Student: The target is the TrbG/VirB9 family P-type conjugative transfer protein from Xylella fastidiosa: DYVVSGSARWKPVRVYNDGRKTIIEMPSKMQQSEAPALLVVHKDASLFKDDETQMVNYRVQDARYIVDTIFDKAILVSGVGSSQQKVTITRGN

The starting nanobody is: EVQLVESGGGLVQPGGSLRLSCAASGYTSSINVMGWYRQAPGKGREFVAAIWSTGVIVYADSVKGRFTISRDNSKNTVYLQMNSLRAEDTAVYYCAATLIDRPGGPYWGQGTQVTVSS

Predicted starting complex, target first:
Amino acid sequence: DYVVSGSARWKPVRVYNDGRKTIIEMPSKMQQSEAPALLVVHKDASLFKDDETQMVNYRVQDARYIVDTIFDKAILVSGVGSSQQKVTITRGN
Amino acid sequence: EVQLVESGGGLVQPGGSLRLSCAASGYTSSINVMGWYRQAPGKGREFVAAIWSTGVIVYADSVKGRFTISRDNSKNTVYLQMNSLRAEDTAVYYCAATLIDRPGGPYWGQGTQVTVSS
Repeated sequence: DYVVSGSARWKPVRVYNDGRKTIIEMPSKMQQSEAPALLVVHKDASLFKDDETQMVNYRVQDARYIVDTIFDKAILVSGVGSSQQKVTITRGN
Repeated sequence: EVQLVESGGGLVQPGGSLRLSCAASGYTSSINVMGWYRQAPGKGREFVAAIWSTGVIVYADSVKGRFTISRDNSKNTVYLQMNSLRAEDTAVYYCAATLIDRPGGPYWGQGTQVTVSS
């Protein structure tokens, strides 16, 4: 169960995992110029540490981002400077 | 498959500047993102900045406005211009990279020491 927040036109239409990998399905009409970058945010179970942002391996096939890990939170970022758009993916239960 | 070599670290006074470089070699045609992490003694490795092959740039909040990341694709090299340095920036700085459409990595360099002496 994933919640996708943000207003970008390229916002993912579906997010799910298979127990090993996470699949992020993008709108089929998303243009290459809109394709966002992915960062994973790990939530530390320790009360004494902040969340960590990490670069992770992923690949893109047919408007799907295939991420080689299961994450609690990820950020998709497109554009540069003040025109950057962000979408956040958060895993529920 | 990809080797990363950092350079440009050193000793600098507070308020000073340094420019770090990270050159990639080996199987470099597929590099998706290059970036920088840092690790102070006794602390965990902390994200600093990253630049994707698409031109997207992300900075950690603690360095925004002071650090600038850039990339020279013809040399497979990423740079980190560090201005207005503070004692809290003292750390070993590591270059990291991931590949497009391929598992493996992230790849890490050996690190370069940055010391901001008060």

Tutor: All structures and outcomes here are computed rather than measured, so real binding may differ.

Student: Numbering each chain sequentially, how well does the binder bind after Ile100Ser?

Tutor: Probably better, and this becomes the working design. The starting nanobody has no reliable placement, whereas this one docks with Ser100, in CDR3, grazing the target's Tyr58 and Arg59. Such light contact explains little; a small polar side chain may simply fit more easily than isoleucine.

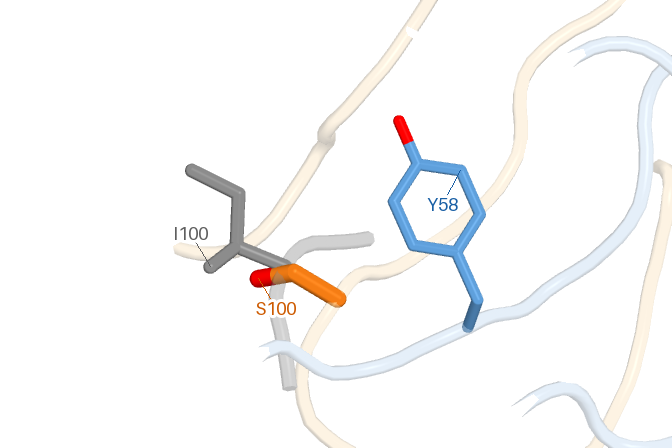
Ile100Ser beside the target's Tyr58, with the old side chain gray, the new one orange and target residues blue. These views use one predicted model apiece and draw its polar contacts as dashes; the text goes by what most predictions agree on, which may be fewer bonds.

Student: Does Gly105Ser damage binding?

Tutor: It does; predicted binding suffers, so glycine stays. This CDR3 glycine brushes the target's Asn57, while serine finds no lasting contact. The binder's Ala50 gains the target's Met55, but its Thr98 loses the target's Val56. The loop may need glycine's flexibility.

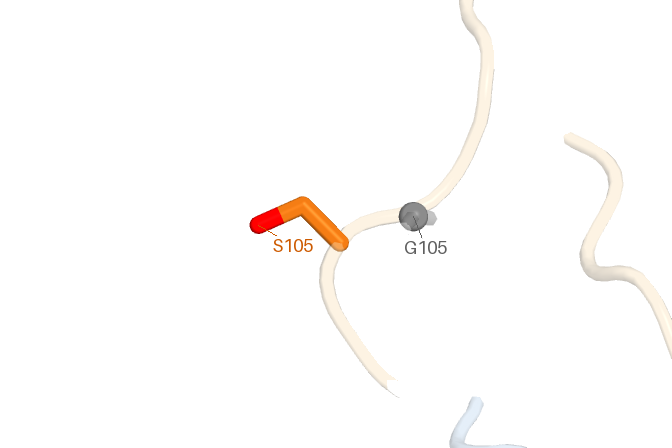
Gly105Ser, with no target residue near enough to draw.

Student: True or false: Gly105Tyr strengthens binding.

Tutor: False; predicted binding gets far weaker, and the substitution is dropped. The light touch on the target's Asn57 gives way to no dependable pose at all. With both serine and tyrosine losing, I infer that this spot tolerates side chains poorly.

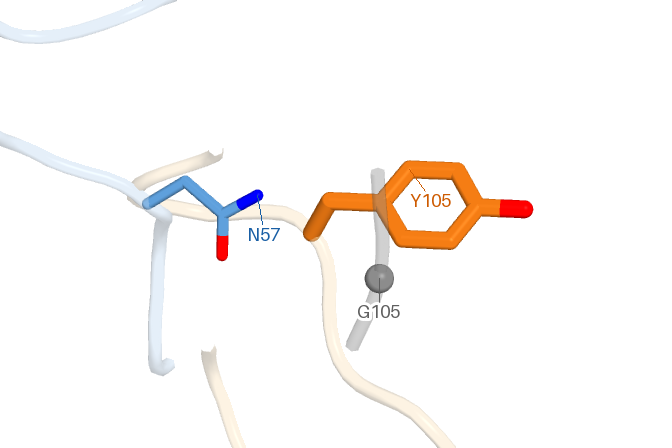
Gly105Tyr laid onto the working design's pose, beside the target's Asn57.

Student: Does Val56Ile leave binding intact?

Tutor: Yes, and it is predicted to improve it, so it joins the working design. In CDR2, valine rests against the target's Ala37 and Val77. Isoleucine keeps both and also reaches Pro36, its extra carbon apparently covering more of this hydrophobic patch.

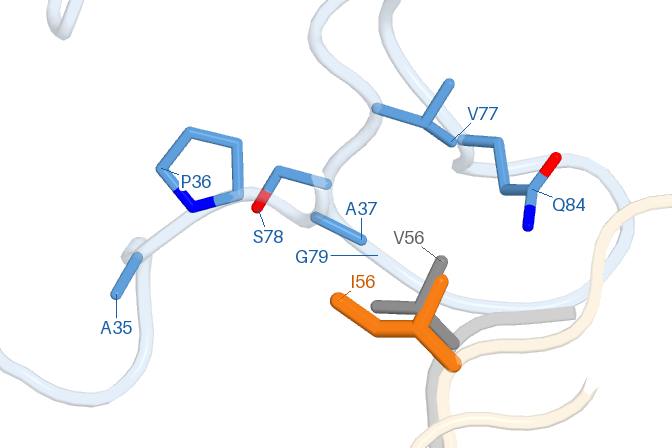
Val56Ile among target residues including Pro36, Ala37 and Val77.

Student: Thr98Val: keep or toss?

Tutor: Either; predicted binding is about the same, and threonine stays. This CDR3 threonine lies against the target's Met55, and the similarly shaped valine adds the target's Val56 and Asn57. Meanwhile, the binder's Ala50 replaces its Ala96 against Met55. Extra contacts need not bring an advantage.

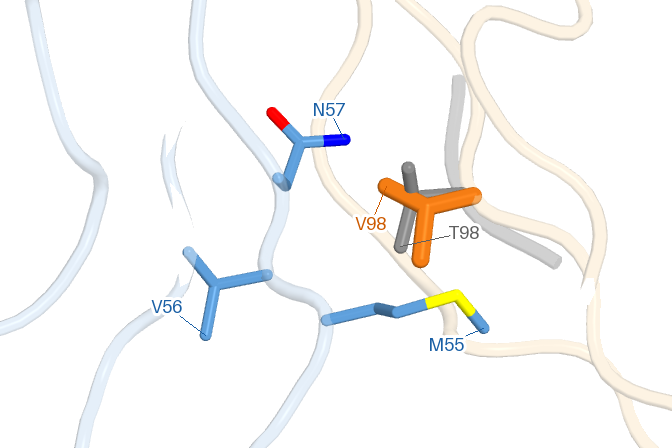
Thr98Val with the target's Met55, Val56 and Asn57.

Student: Is the Ile56Leu variant's binding stronger or weaker?

Tutor: Far weaker in the prediction, so isoleucine remains. Where isoleucine nestles against the target's Pro36, Ala37 and Val77, leucine leaves the binder without a convincing placement. Valine and isoleucine both branch at the beta carbon, and leucine farther out, so shape seems to matter beyond hydrophobicity.

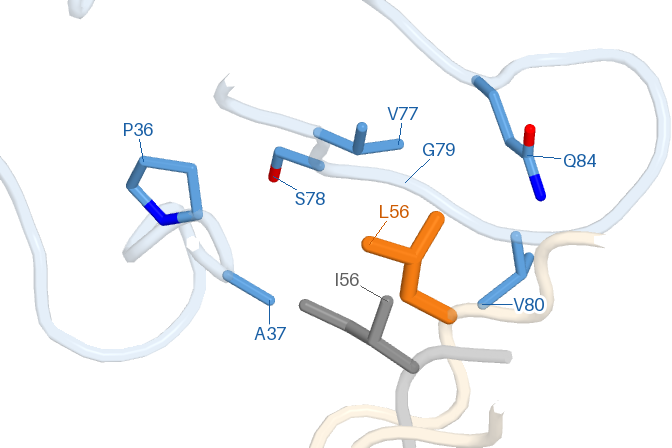
Ile56Leu with target residues including Pro36, Ala37 and Val77.

Student: How well does the binder bind after Val33Gly?

Tutor: Probably far better, and the working design takes it on. In CDR1, valine presses on the target's Met55, which glycine only skims. The binder's framework gains contacts: Tyr37 meets the target's Phe48, and Arg45 lies against the target's Leu47, bonding backbone to backbone. Some contacts go, including a hydrogen bond from the binder's Trp52 to the target's Tyr58. Removing bulk plausibly lets the binder settle into a better position.

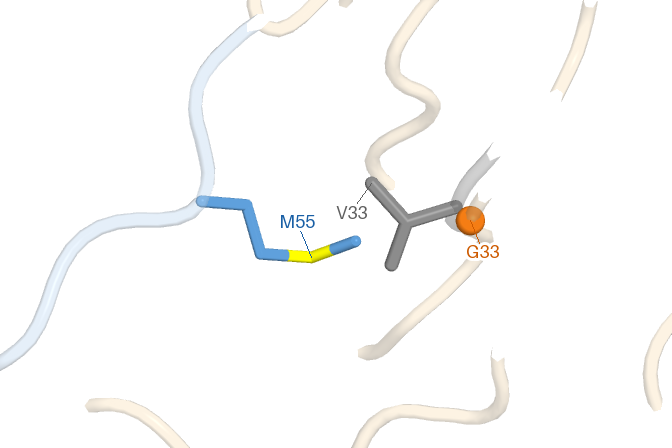
Val33Gly beside the target's Met55.

Student: Does Asn32Asp harm binding?

Tutor: It doesn't; predicted binding is stable, and asparagine is retained. Both residues only graze the target's Tyr58 from CDR1, so the added charge probably has little to act on. The binder's Thr98 picks up the target's Asn57 without evident benefit.

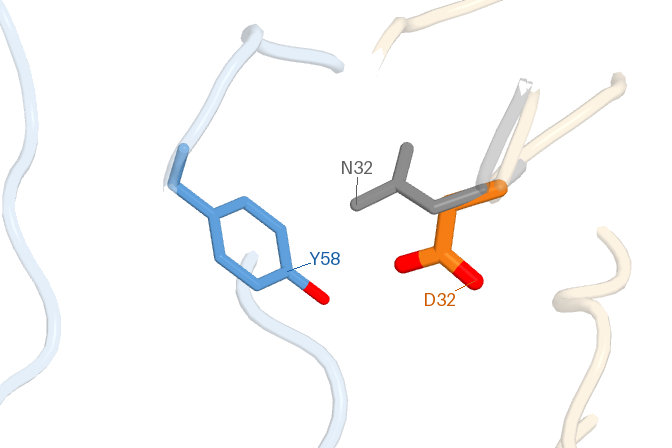
Asn32Asp near the target's Tyr58.

Student: True or false: Pro106Trp strengthens binding.

Tutor: False; it is predicted to weaken greatly, so proline stays. This CDR3 proline sits against the target's Met55, and tryptophan reaches Phe48 too. But the binder's Pro103 loses its backbone hydrogen bond to the target's Asn57, Gly104 bonds differently to that residue, and the binder's Trp108 leaves the target's Leu47. The large ring seems to displace its neighbors.

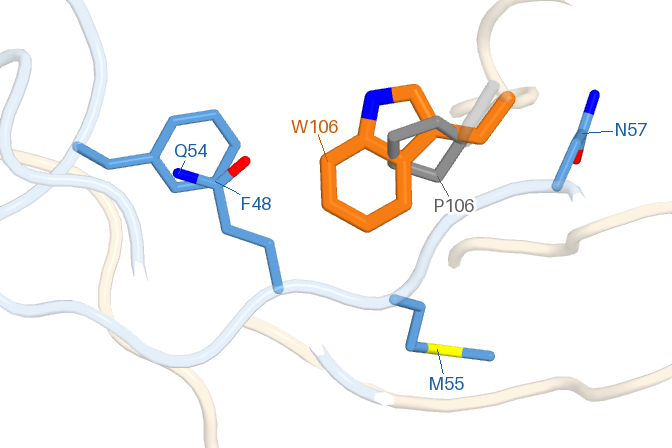
Pro106Trp with the target's Phe48, Gln54, Met55 and Asn57.

Student: Does Tyr107Asn leave binding intact?

Tutor: Yes, essentially untouched in the prediction, and the working design keeps tyrosine. This CDR3 ring just brushes the target's Asn57, and asparagine has no consistent partner, suggesting that the position contributes little.

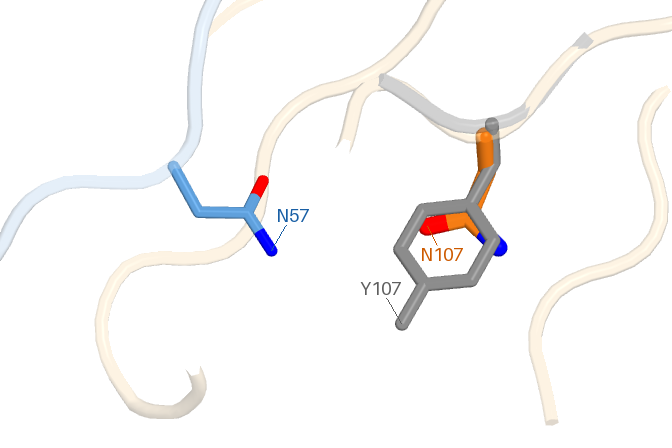
Tyr107Asn near the target's Asn57.

Student: Ser100Asp: keep or toss?

Tutor: Either; binding is expected to be about equal, and serine stays. Both lightly touch the target's Tyr58 and Arg59. Aspartate could in principle pair with that arginine, but no salt bridge appears.

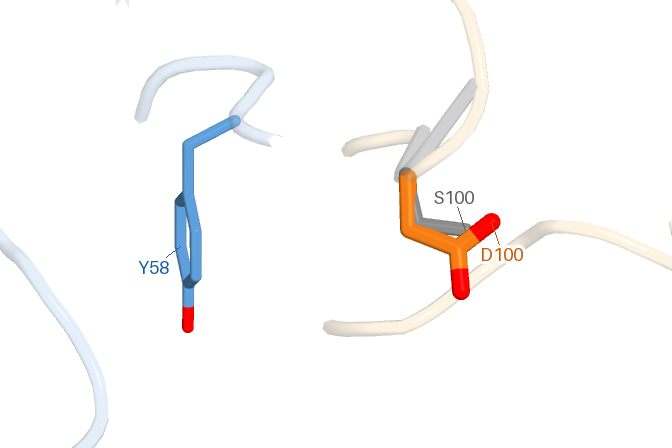
Ser100Asp beside the target's Tyr58.

Student: Stronger or weaker binding with Gly35Trp?

Tutor: Much weaker, by prediction, so it is discarded. Glycine, at the end of CDR1, skims the target's Met55, while tryptophan presses on Leu39, Gln54 and Met55. The binder's Ala50 loses Met55, and its Arg102 and Pro103 lose their backbone hydrogen bonds to the target's Asn57. The ring probably takes up space the target needs.

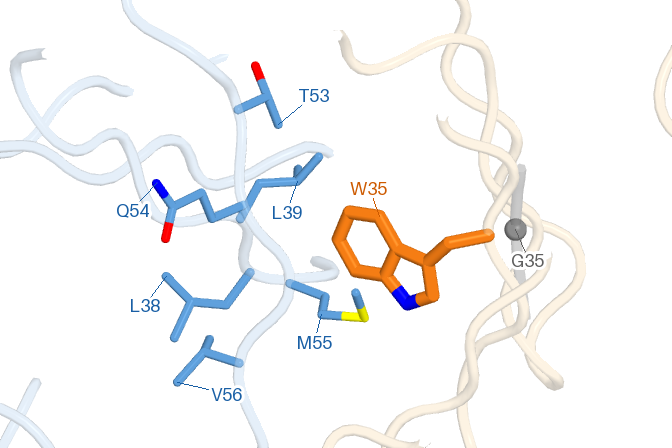
Gly35Trp amid target residues including Leu39, Gln54 and Met55.

Student: How well does the binder bind after Gly33Asp?

Tutor: Probably less well, so glycine remains. Aspartate leans on the target's Met55 more than glycine does, putting charge against a nonpolar side chain. The binder's Asn32 and Trp52 gain hydrogen bonds to the target's Tyr58, but its Pro103 and Gly104 lose theirs to the target's Asn57. Since valine also trails glycine here, bulk is a likely problem.

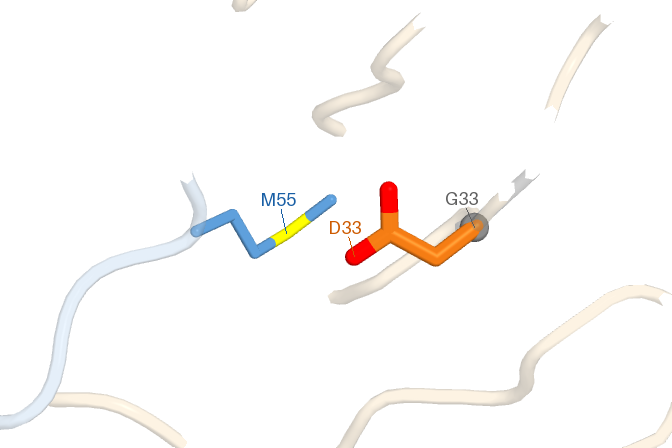
Gly33Asp beside the target's Met55.

Student: Does Gly35Leu damage binding?

Tutor: It does; predicted binding suffers badly, and glycine stays. Leucine makes fuller contact with the target's Met55, but the binder's Tyr37 loses both Met55 and Phe48, and its Arg45 loses the backbone bond to the target's Leu47. The binder's Lys64 also nears the target's like-charged Lys86. As with tryptophan, filling this space seems to shift the binder.

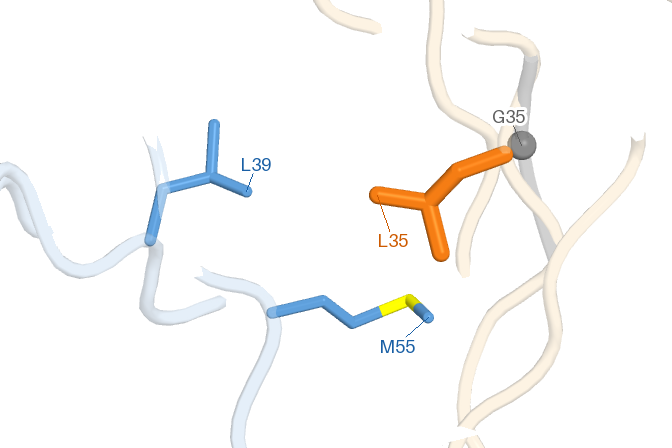
Gly35Leu with the target's Leu39 and Met55.

Student: True or false: Pro106Glu strengthens binding.

Tutor: False; predicted binding gets weaker, and proline is kept. Glutamate only grazes the target's Gln54 and Met55, and the binder's Trp108 again loses the target's Leu47. A flexible, charged side chain probably cannot match proline's compact fit against methionine.

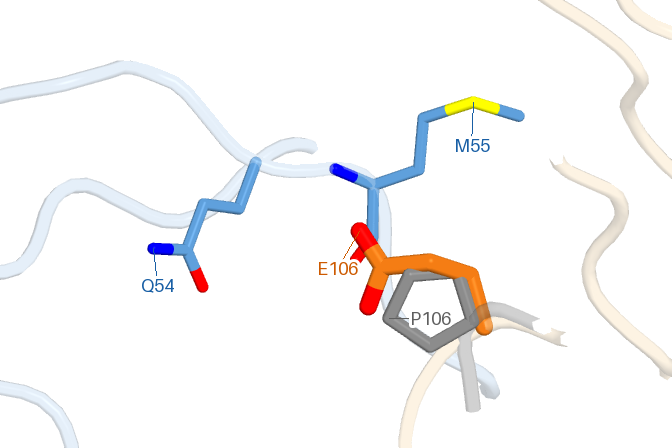
Pro106Glu near the target's Gln54 and Met55.

Student: Does Leu99Pro leave binding intact?

Tutor: No, it is predicted to impair it severely, so leucine stays. The backbone of this CDR3 leucine hydrogen-bonds to the target's Asn57, whereas proline merely rests against it. The binder's Tyr37 and Arg45 also lose the target's Phe48 and Leu47, respectively. Proline lacks an amide hydrogen and restricts the backbone, either of which could explain the lost bond.

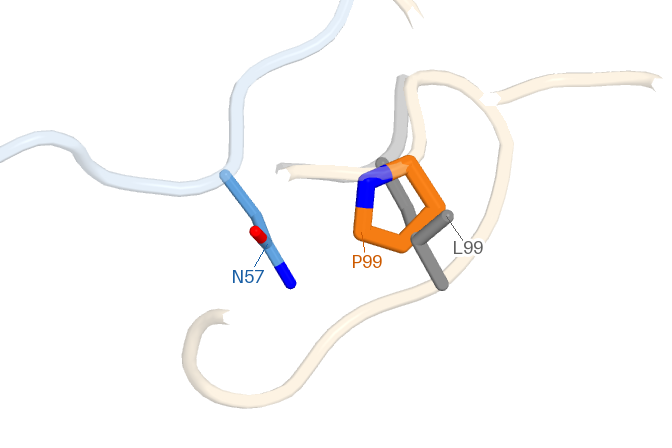
Leu99Pro beside the target's Asn57.

Student: Pro106Gly: keep or toss?

Tutor: Toss; predicted binding worsens. Glycine gives up proline's contact with the target's Met55 and only brushes Asn57, while the binder's Tyr37 and Arg45 come away from the target's Phe48 and Leu47. Larger, charged and smaller replacements all lose, suggesting that proline supplies both fit and stiffness.

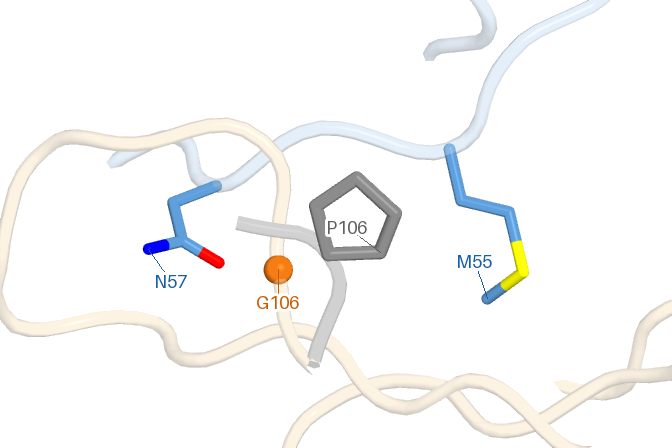
Pro106Gly with the target's Met55 and Asn57.

Student: Which design is best overall?

Tutor: The one combining Ile100Ser, Val56Ile and Val33Gly. It is predicted to bind far better than the start, with a confidently modelled interface.

Its sequence is: EVQLVESGGGLVQPGGSLRLSCAASGYTSSINGMGWYRQAPGKGREFVAAIWSTGIIVYADSVKGRFTISRDNSKNTVYLQMNSLRAEDTAVYYCAATLSDRPGGPYWGQGTQVTVSS

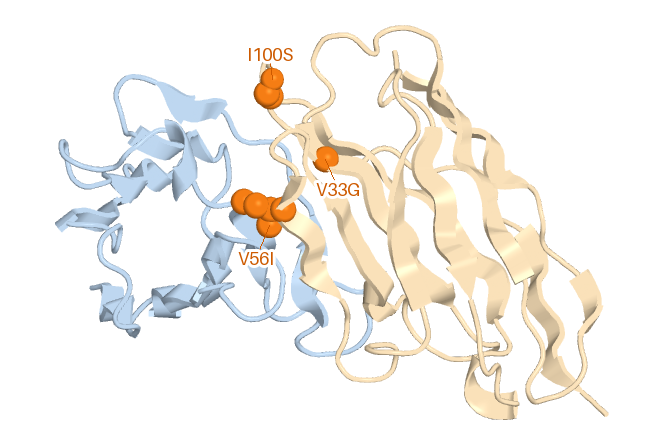
The final complex, with the target pale blue, the binder pale orange and side chains that differ from the start as orange spheres.

Student: What does this target want from a binder?

Tutor: The predictions favor room around the target's Met55: glycine at binder positions 33 and 35, with Tyr37, Ala50, Thr98 and Pro106 supplying the contact. They favor beta-branched isoleucine at binder position 56, against the target's Pro36, Ala37 and Val77. CDR3 holds the target's Asn57 through backbone hydrogen bonds from Leu99, Arg102, Pro103 and Gly104, and does best with glycine at 105.

The framework contributes too, though no substitution tests it. Its Tyr37, Arg45 and Trp108 cover the target's loop at Leu47 and Phe48, and its Glu46 forms a salt bridge with the target's Lys49.

Binder positions 32 and 107 look tolerant, 98 accepts valine, and 100 suits small polar residues. The predictions argue against side chains at 33, 35 or 105, leucine at 56, proline at 99 and replacing Pro106, even when a substitution adds contacts of its own.